# Mutating a helical minibinder against a cofilin homolog

A methionine on a surface helix marked the site studied here, lying between the two helices of a 71-residue minibinder. The target was a cofilin/actin-depolymerizing factor homolog from the obscura group, and its site combined that helix with neighboring strands and loops.

Target sequence: MMESGIQITRDSKDAFEEIWKKRTHRYAVFAVQENREIIVDALGKRDASYDDFLADLQGEQDEDGACQCRFAIYDFEYEHHFKPMDSSTSKLKLILVLWCPEQARIRDKMIYSSSMCSIIRAFIGVQKYIQANNLDDISREAVEMQLRAMDKD

Starting binder: QRDDDDDDEDEAAKRLWKFFRKFFRAYSNGQRDFADFDYDGNRRFIAFLAFFDAIFERILARELEREARHR

Folding the sequences together gives this model.
Amino acid sequence: MMESGIQITRDSKDAFEEIWKKRTHRYAVFAVQENREIIVDALGKRDASYDDFLADLQGEQDEDGACQCRFAIYDFEYEHHFKPMDSSTSKLKLILVLWCPEQARIRDKMIYSSSMCSIIRAFIGVQKYIQANNLDDISREAVEMQLRAMDKD
Amino acid sequence: QRDDDDDDEDEAAKRLWKFFRKFFRAYSNGQRDFADFDYDGNRRFIAFLAFFDAIFERILARELEREARHR
């Protein structure tokens, strides 16, 4: 039997299916609880904006600014241009984001980093893995650039 | 005040995290949209994650033993 230090809840598995399979949702943000359980922290409808996602990824915003790590799944839509025919096609890529802001506690960073193995095994179908330590790492433009770079090969 | 062992583990965790961050970024930057997926690259990434998880589990186990001695 494989090691099972991290437990992924039914709700988390259902959220993943709502995103990549059923296409009812755009993204989900996941948190690791102290009992080593991965839960849904936020869930974005299919018409949610990227700014909605970035807000949910960062969580509650207060004067003291809590810095917490998160996982996220985002079904990212972007335009792919075929220059020979001057045409474009909408493409979707399922991305997994490891959000580890620089100011997060080291214990939090370690818990989330060590949980990656379980996340990858549970969420089959993810096409791109991104570690983001600040908002510039996960801006819409940064993600688009990385996905288009994958397309060129 | 915490003993020197806690401070050493915290520093070791920071070094391990920096290594993880660098490795993750290297893998991410090398991903390509080839065929159904980069099978060999993905296997090395998963193996690295499993190795990293094993190190973390040893650290956690030592903390649990320390807590048990305080019962």

Every structure and every effect on binding described here came from a model's predictions, and none was measured. Each design added mutations to the current lead, initially the starting binder, and replaced it only if it compared favorably.

## Design 1: R32Y and A50F

The binder's loop residue Arg32 grazed target Ala149 and Met150, while Ala50 in its second helix grazed target Cys117. With both made aromatic, the modelled interface deteriorated sharply. Phe50 settled against Cys117 and Tyr32 only brushed Met150, but binder Ser28 and Gln31 lost hydrogen bonds to target Lys128 and Gln127. The added bulk may have shifted the binder away from these partners.

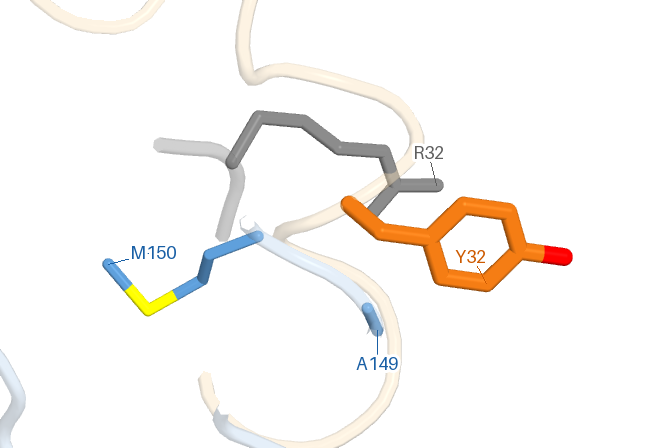
R32Y near target Ala149 and Met150, with the old binder laid onto the new pose, the old side chain gray, the new one orange and target residues blue. Each close-up shows one of several predicted models, with close polar atoms joined by dashes; some don't hold up in repeat predictions, and the text doesn't count them.

## Design 2: R25H and L49F

Binder Arg25, in the first helix, formed a hydrogen bond with target Asn133 and a salt bridge with Asp137. Leu49 lay against target Met116, Cys117 and Ile120. The variant was expected to be a weaker binder. Phe49 kept the same partners, and His25 held Asn133 and met Gln131, but the salt bridge vanished. Histidine, shorter and mostly neutral, was probably a poor partner for Asp137.

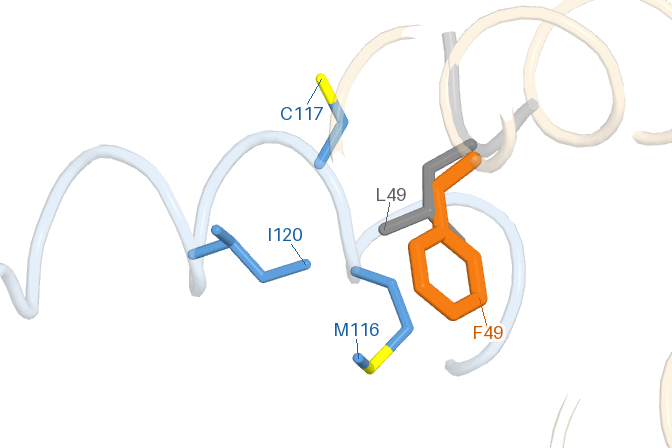
L49F beside target Met116, Cys117 and Ile120.

## Design 3: Q31L and F56I

From the binder's loop, Gln31 hydrogen-bonded to the target backbone at Gln127 and Tyr129 and leaned on Lys128. Phe56, in the second helix, covered target Met110, Ile111 and Ser114. The modelled interface deteriorated. Leu31, whose side chain cannot form hydrogen bonds, merely brushed target Met150. Ile56 no longer reached Ile111, although binder Leu60 moved in. Either loss could have contributed.

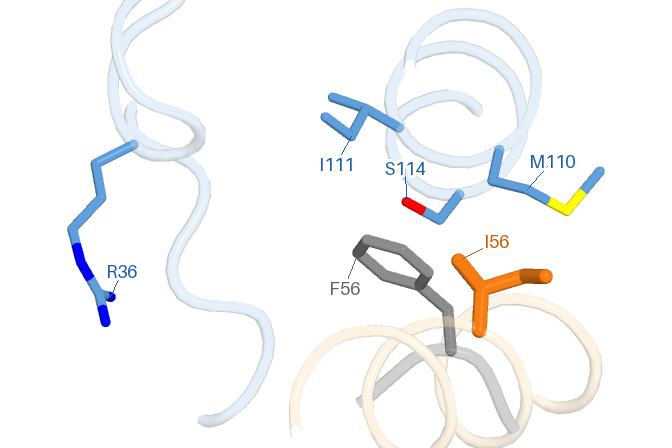
F56I with target Arg36, Met110, Ile111 and Ser114.

## Design 4: Q31Y and I46V

Gln31, with its bonds to the target backbone, became tyrosine, while binder Ile46, which rested on target Ile120, was shortened to valine. A much weaker binder was expected. Tyr31 found no lasting partner and Val46 only grazed target Cys117. Binder Asp33 also lost its links to target Lys93 and Met150, suggesting that the whole loop had loosened.

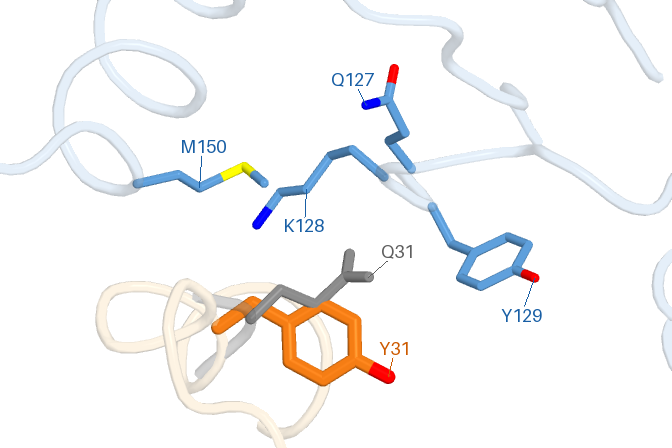
Q31Y near target Gln127, Lys128, Tyr129 and Met150.

## Design 5: Q31F and D33E

Both mutations fell in the binder's loop. Gln31 bonded to the target backbone, and Asp33 made a salt bridge with target Lys93 and a backbone hydrogen bond with Met150. The design was expected to bind more weakly. Neither new residue engaged the target consistently. Glutamate preserved the charge, so side-chain length or loop shape probably mattered too.

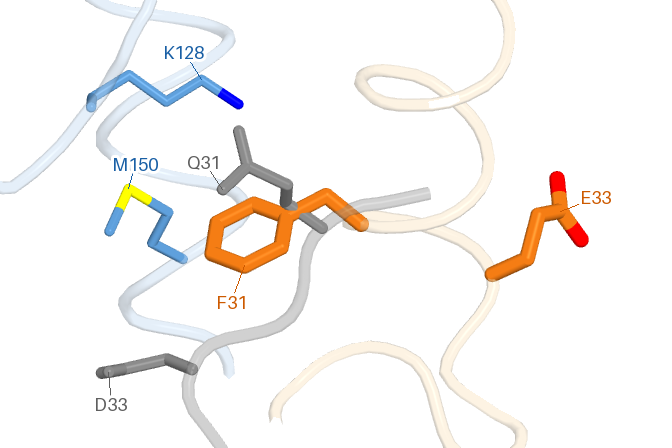
D33E and Q31F near target Lys128 and Met150, with the old binder laid onto the new pose.

## Design 6: F20S and L49K

Binder Phe20, in the first helix, contacted target Leu98 and Ser113, and Leu49 covered target Met116, Cys117 and Ile120. The modelled interface deteriorated severely, and the binder could not be placed reliably. Serine removed a large nonpolar surface and lysine brought a charge to a greasy patch, both plausible ways to spoil hydrophobic packing.

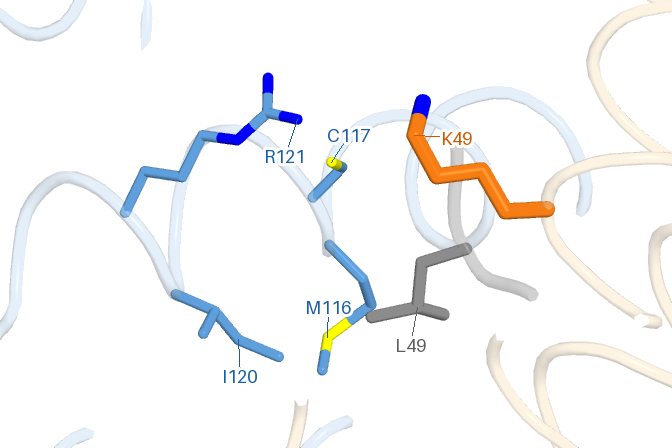
L49K beside target Met116, Cys117, Ile120 and Arg121, with the variant laid onto the earlier design's pose.

## Design 7: A13P and D33N

Ala13, in the binder's first helix, lightly touched target Ile106 and Met110, while Asp33 paired with target Lys93. This variant was expected to be a far weaker binder, and its position was uncertain. Proline lacks the backbone NH that a helix needs, and neutral asparagine cannot make a salt bridge, so either could have been responsible.

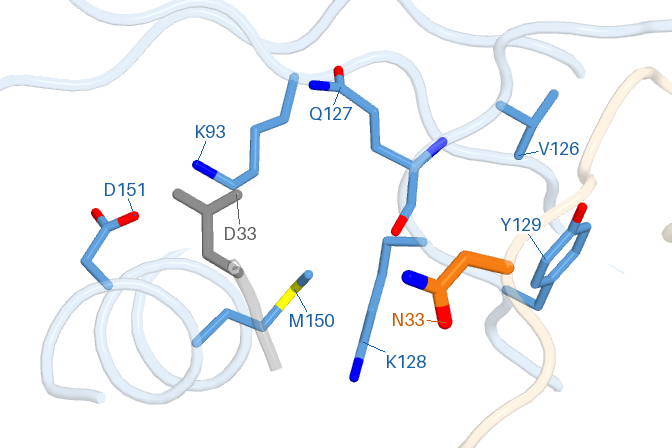
D33N near target Lys93, Tyr129, Met150 and Asp151, with the variant laid onto the earlier design's pose.

## Design 8: R25A and R32E

Binder Arg25 engaged target Asn133 and Asp137, whereas Arg32 only skimmed target Ala149 and Met150. Replacing both made the modelled interface deteriorate. Ala25 held no partner, and Glu32 brushed Gln127 and Met150. The loop rearranged: binder Phe34 reached target Gln127 and Tyr129, while Gln31 and Asp33 lost bonds to the target backbone. The new packing apparently did not repay the polar losses.

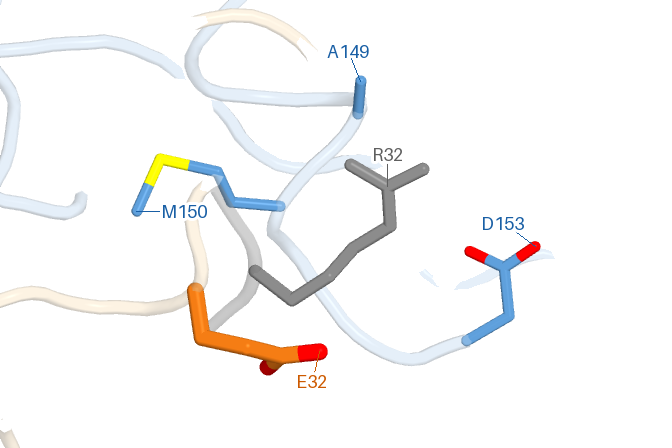
R32E near target Ala149, Met150 and Asp153.

## Design 9: A13L and D53A

Binder Ala13 made only glancing contact with target Ile106 and Met110, and Asp53, in the second helix, sat against target Ser114. The modelled interface improved, and this design became the current lead. Leu13 nestled against Ile106, Arg107 and Met110, while Ala53 kept the Ser114 contact. Leucine likely filled spare room, and alanine may have avoided the cost of burying a charge, but their contributions were not separated.

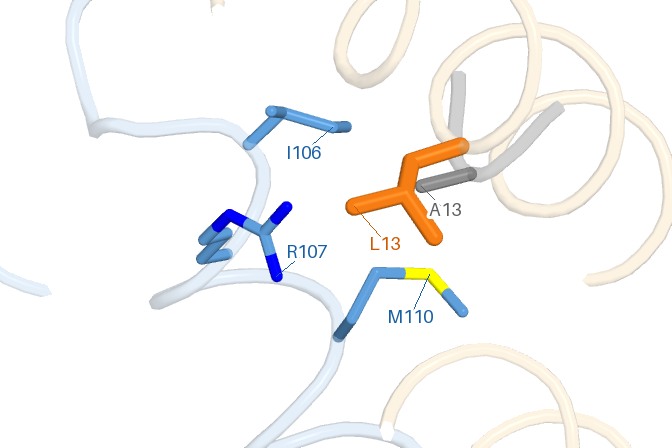
A13L with target Ile106, Arg107 and Met110.

## Design 10: F24I and F56T

In the current lead, Phe24 of the first helix spanned target Leu98, Met116, Tyr129, Ile130 and Gln131, and Phe56 covered target Met110, Ile111 and Ser114. The result was expected to be a weaker binder. Ile24 only grazed Gln131, Thr56 lost Ile111, and binder Ser28 and Asp33 gave up polar contacts. Short, branched side chains seemed unable to match the reach of the rings.

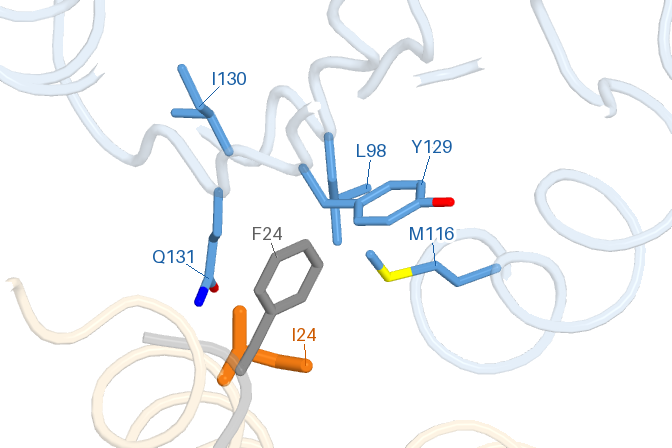
F24I with target Leu98, Met116, Tyr129, Ile130 and Gln131.

## Design 11: W17L and R25Q

Trp17, in the binder's first helix, lay across target Cys100, Ile106, Lys109 and Ser113, and Arg25 bridged to target Asp137. The modelled interface deteriorated greatly, leaving no dependable arrangement of the chains. Leucine offers much less surface than tryptophan and glutamine has no charge, so packing and electrostatics may both have suffered.

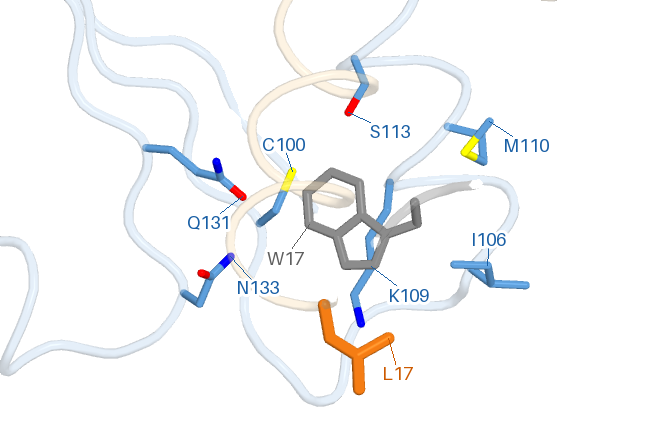
W17L near target Cys100, Ile106, Lys109 and Ser113, with the variant laid onto the earlier design's pose.

## Design 12: L13F and Q31E

Binder Leu13 fitted against target Ile106, Arg107 and Met110, and Gln31 bonded to the backbone of target Tyr129. A far weaker binder was expected, with no clear docking position. Phenylalanine may have overfilled a space that suited leucine. Glutamate, although shaped like glutamine, cannot donate a side-chain hydrogen bond to a backbone carbonyl.

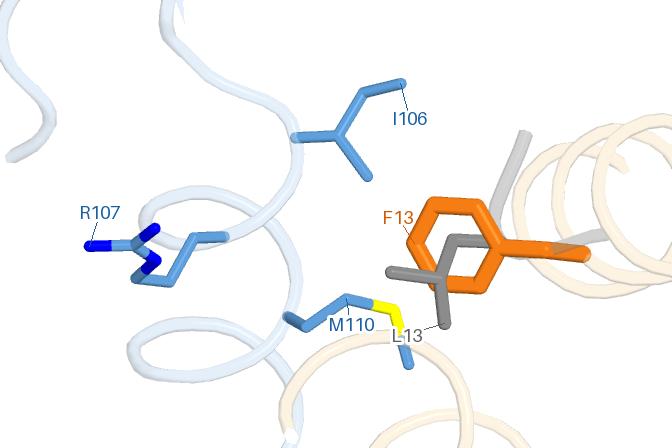
L13F with target Ile106, Arg107 and Met110.

## Design 13: F20L and R25V

Binder Phe20 rested on target Leu98 and Ser113, while Arg25 reached target Asn133 and Asp137. With leucine and valine in their places, the modelled interface deteriorated drastically and the binder's placement became doubtful. Valine could supply neither polar interaction, and leucine, though still hydrophobic, may have left a gap.

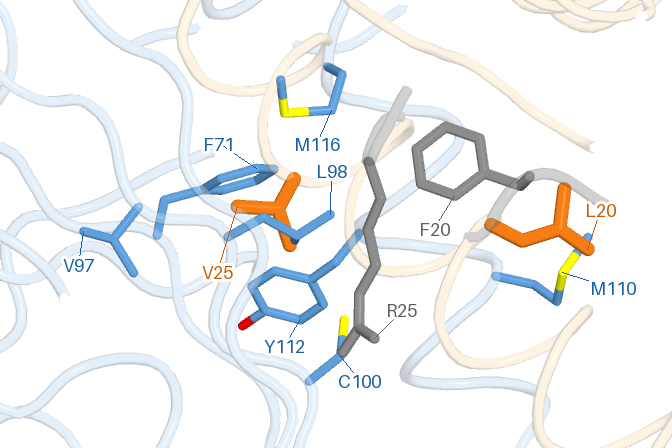
F20L and R25V, with target residues including Leu98, Cys100, Met110 and Met116, and the variant laid onto the earlier design's pose.

## Design 14: F56Y and L60M

Binder Phe56 lay over target Met110, Ile111 and Ser114, and Leu60, a turn further along, skimmed target Arg36 and Arg107. The design was expected to be a much weaker binder, and no trustworthy complex emerged. Tyrosine's hydroxyl may have lacked room or a partner, but the contacts did not explain so large an effect from such mild changes.

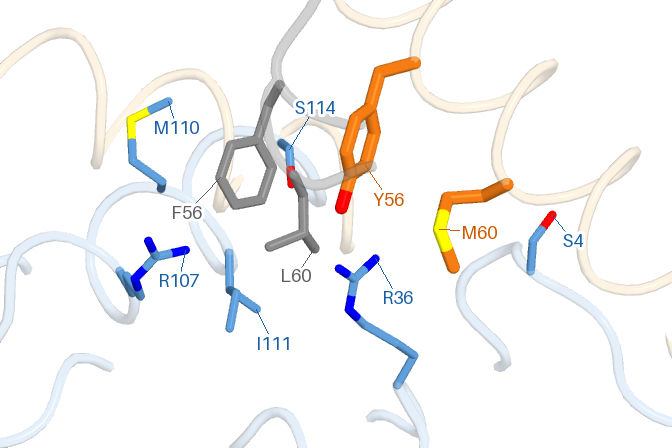
F56Y and L60M near target Arg36, Arg107, Met110 and Ile111, with the variant laid onto the earlier design's pose.

## Design 15: L60P and E63D

Late in the binder's second helix, Leu60 grazed target Arg36 and Arg107, and Glu63 formed a salt bridge with Arg107. The modelled interface deteriorated steeply. Neither new residue kept hold of the target, and even the distant bridge from binder Asp33 to target Lys93 disappeared. Proline probably distorted the helix, and aspartate may have been too short to reach Arg107.

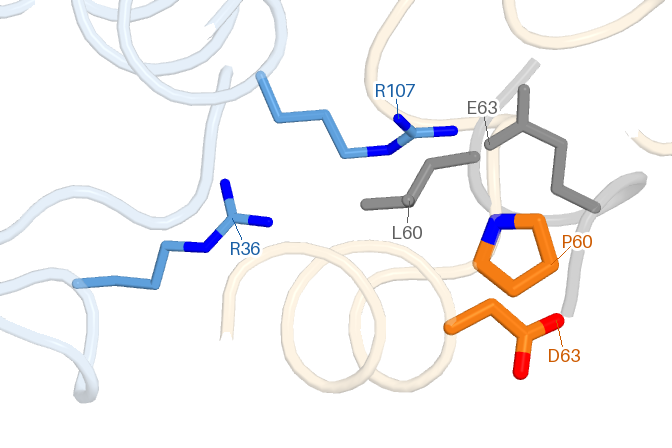
L60P and E63D near target Arg36 and Arg107.

## Design 16: F20L and F56M

Binder Phe20 met target Leu98 and Ser113, and Phe56 met target Met110, Ile111 and Ser114. Exchanging both rings for aliphatic side chains gave what was expected to be a far weaker binder, without a well-defined position. Both replacements were nonpolar, which suggested that shape and size mattered as well as hydrophobicity.

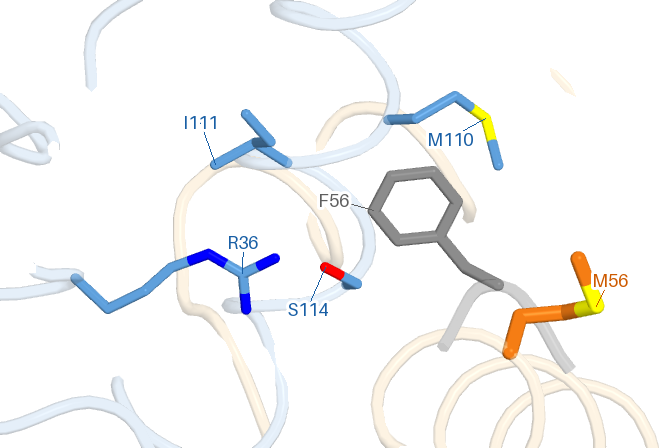
F56M near target Arg36, Met110, Ile111 and Ser114, with the variant laid onto the earlier design's pose.

## Design 17: E9V and F52H

Glu9, early in the binder's first helix, formed a salt bridge with target Arg107 in the current lead. Phe52, in the second helix, touched target Met110, Ser113 and Ser114. The variant was expected to be a stronger binder and became the current lead. His52 stayed against Met110 and Ser113 and added a hydrogen bond to Ser113. Val9 only brushed Arg107, but binder Asp10 took over the bridge, and Arg21 gained a hydrogen bond to target Asn133. A polar ring plausibly suited the boundary between methionine and serine, though neither mutation was tested alone.

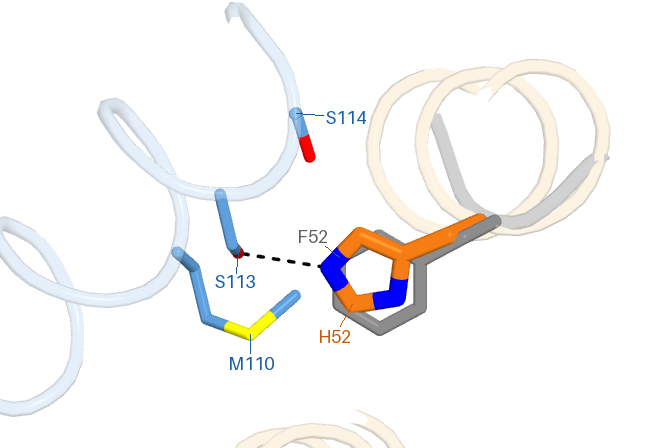
F52H with target Met110, Ser113 and Ser114.

## Design 18: H52N and F56H

Binder His52 lay against target Met110 and hydrogen-bonded to Ser113, while Phe56 now covered target Met110 and Ile111. The modelled interface deteriorated heavily, and the binder had no reliable placement. Asparagine retained polarity but gave up the ring, and histidine at position 56 faced nonpolar partners, so both may have weakened the packing around Met110.

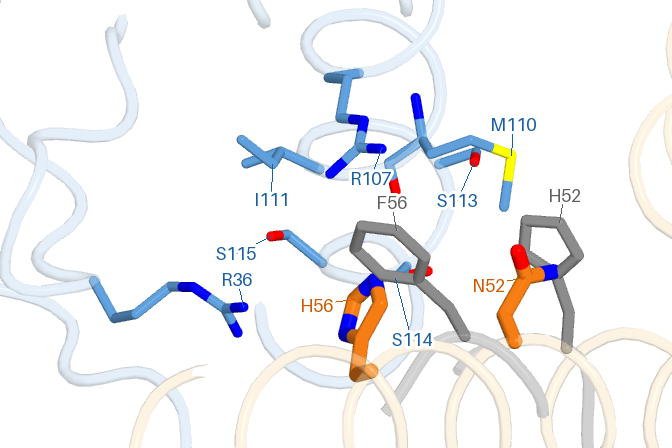
F56H and H52N near target Met110, Ile111, Ser113 and Ser114, with the variant laid onto the earlier design's pose.

## Design 19: F37V and N42L

Near the start of the binder's second helix, Phe37 had no persistent target contact and Asn42 only grazed target Tyr129. A much weaker binder was expected, and the complex could not be modelled with confidence. The interface contacts did not account for this, although these residues may have supported the binder's own fold.

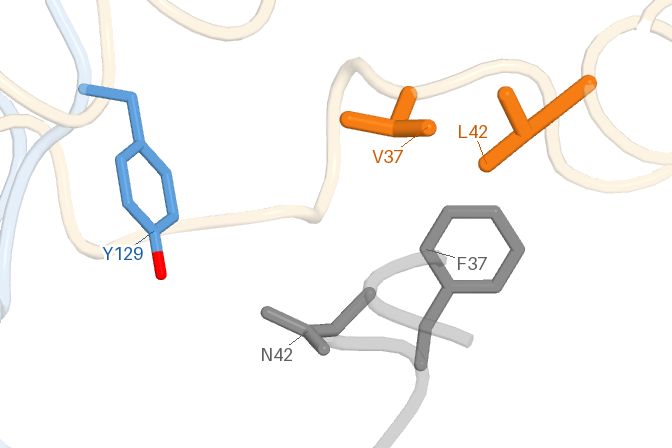
N42L and F37V near target Tyr129, with the variant laid onto the earlier design's pose.

## The best design and the target's preferences

Design 17 was the best overall, carrying A13L and D53A together with E9V and F52H. Its interface was predicted with confidence, and it was expected to be a far stronger binder than the starting sequence.

Final binder: QRDDDDDDVDEALKRLWKFFRKFFRAYSNGQRDFADFDYDGNRRFIAFLAFHAAIFERILARELEREARHR

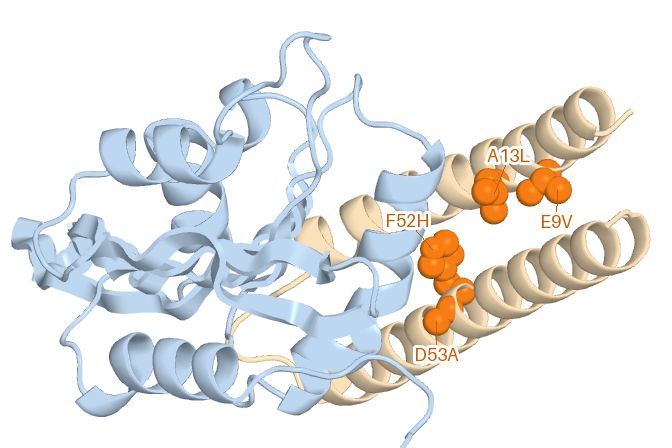
The whole final complex, with the target pale blue, the binder pale orange and the side chains that differ from the start shown as orange spheres.

Because mutations came in pairs, preferences at single positions remained inferences. The predictions favored an aromatic core on the binder: Trp17 against target Ile106 and Lys109, Phe20 and Phe24 around Leu98, and Phe56 over Met110 and Ile111. They also favored mid-sized nonpolar side chains at binder Leu13, beside target Met110, and at Ile46 and Leu49, along Met116, Cys117 and Ile120. Facing target Ser113, a hydrogen-bonding ring suited position 52, and a small, uncharged alanine sat well at position 53 against Ser114.

Around that core, the predictions favored polar side chains of the right length and charge: binder Arg25 for target Asn133 and Asp137, Gln31 for the backbone of Tyr129, Asp33 for Lys93, and acidic Asp10 and Glu63 for Arg107. They disfavored shrinking the core rings, making position 56 polar, putting a charge at position 49, placing proline in either helix, and trading the loop's polar residues for bulky hydrophobic ones.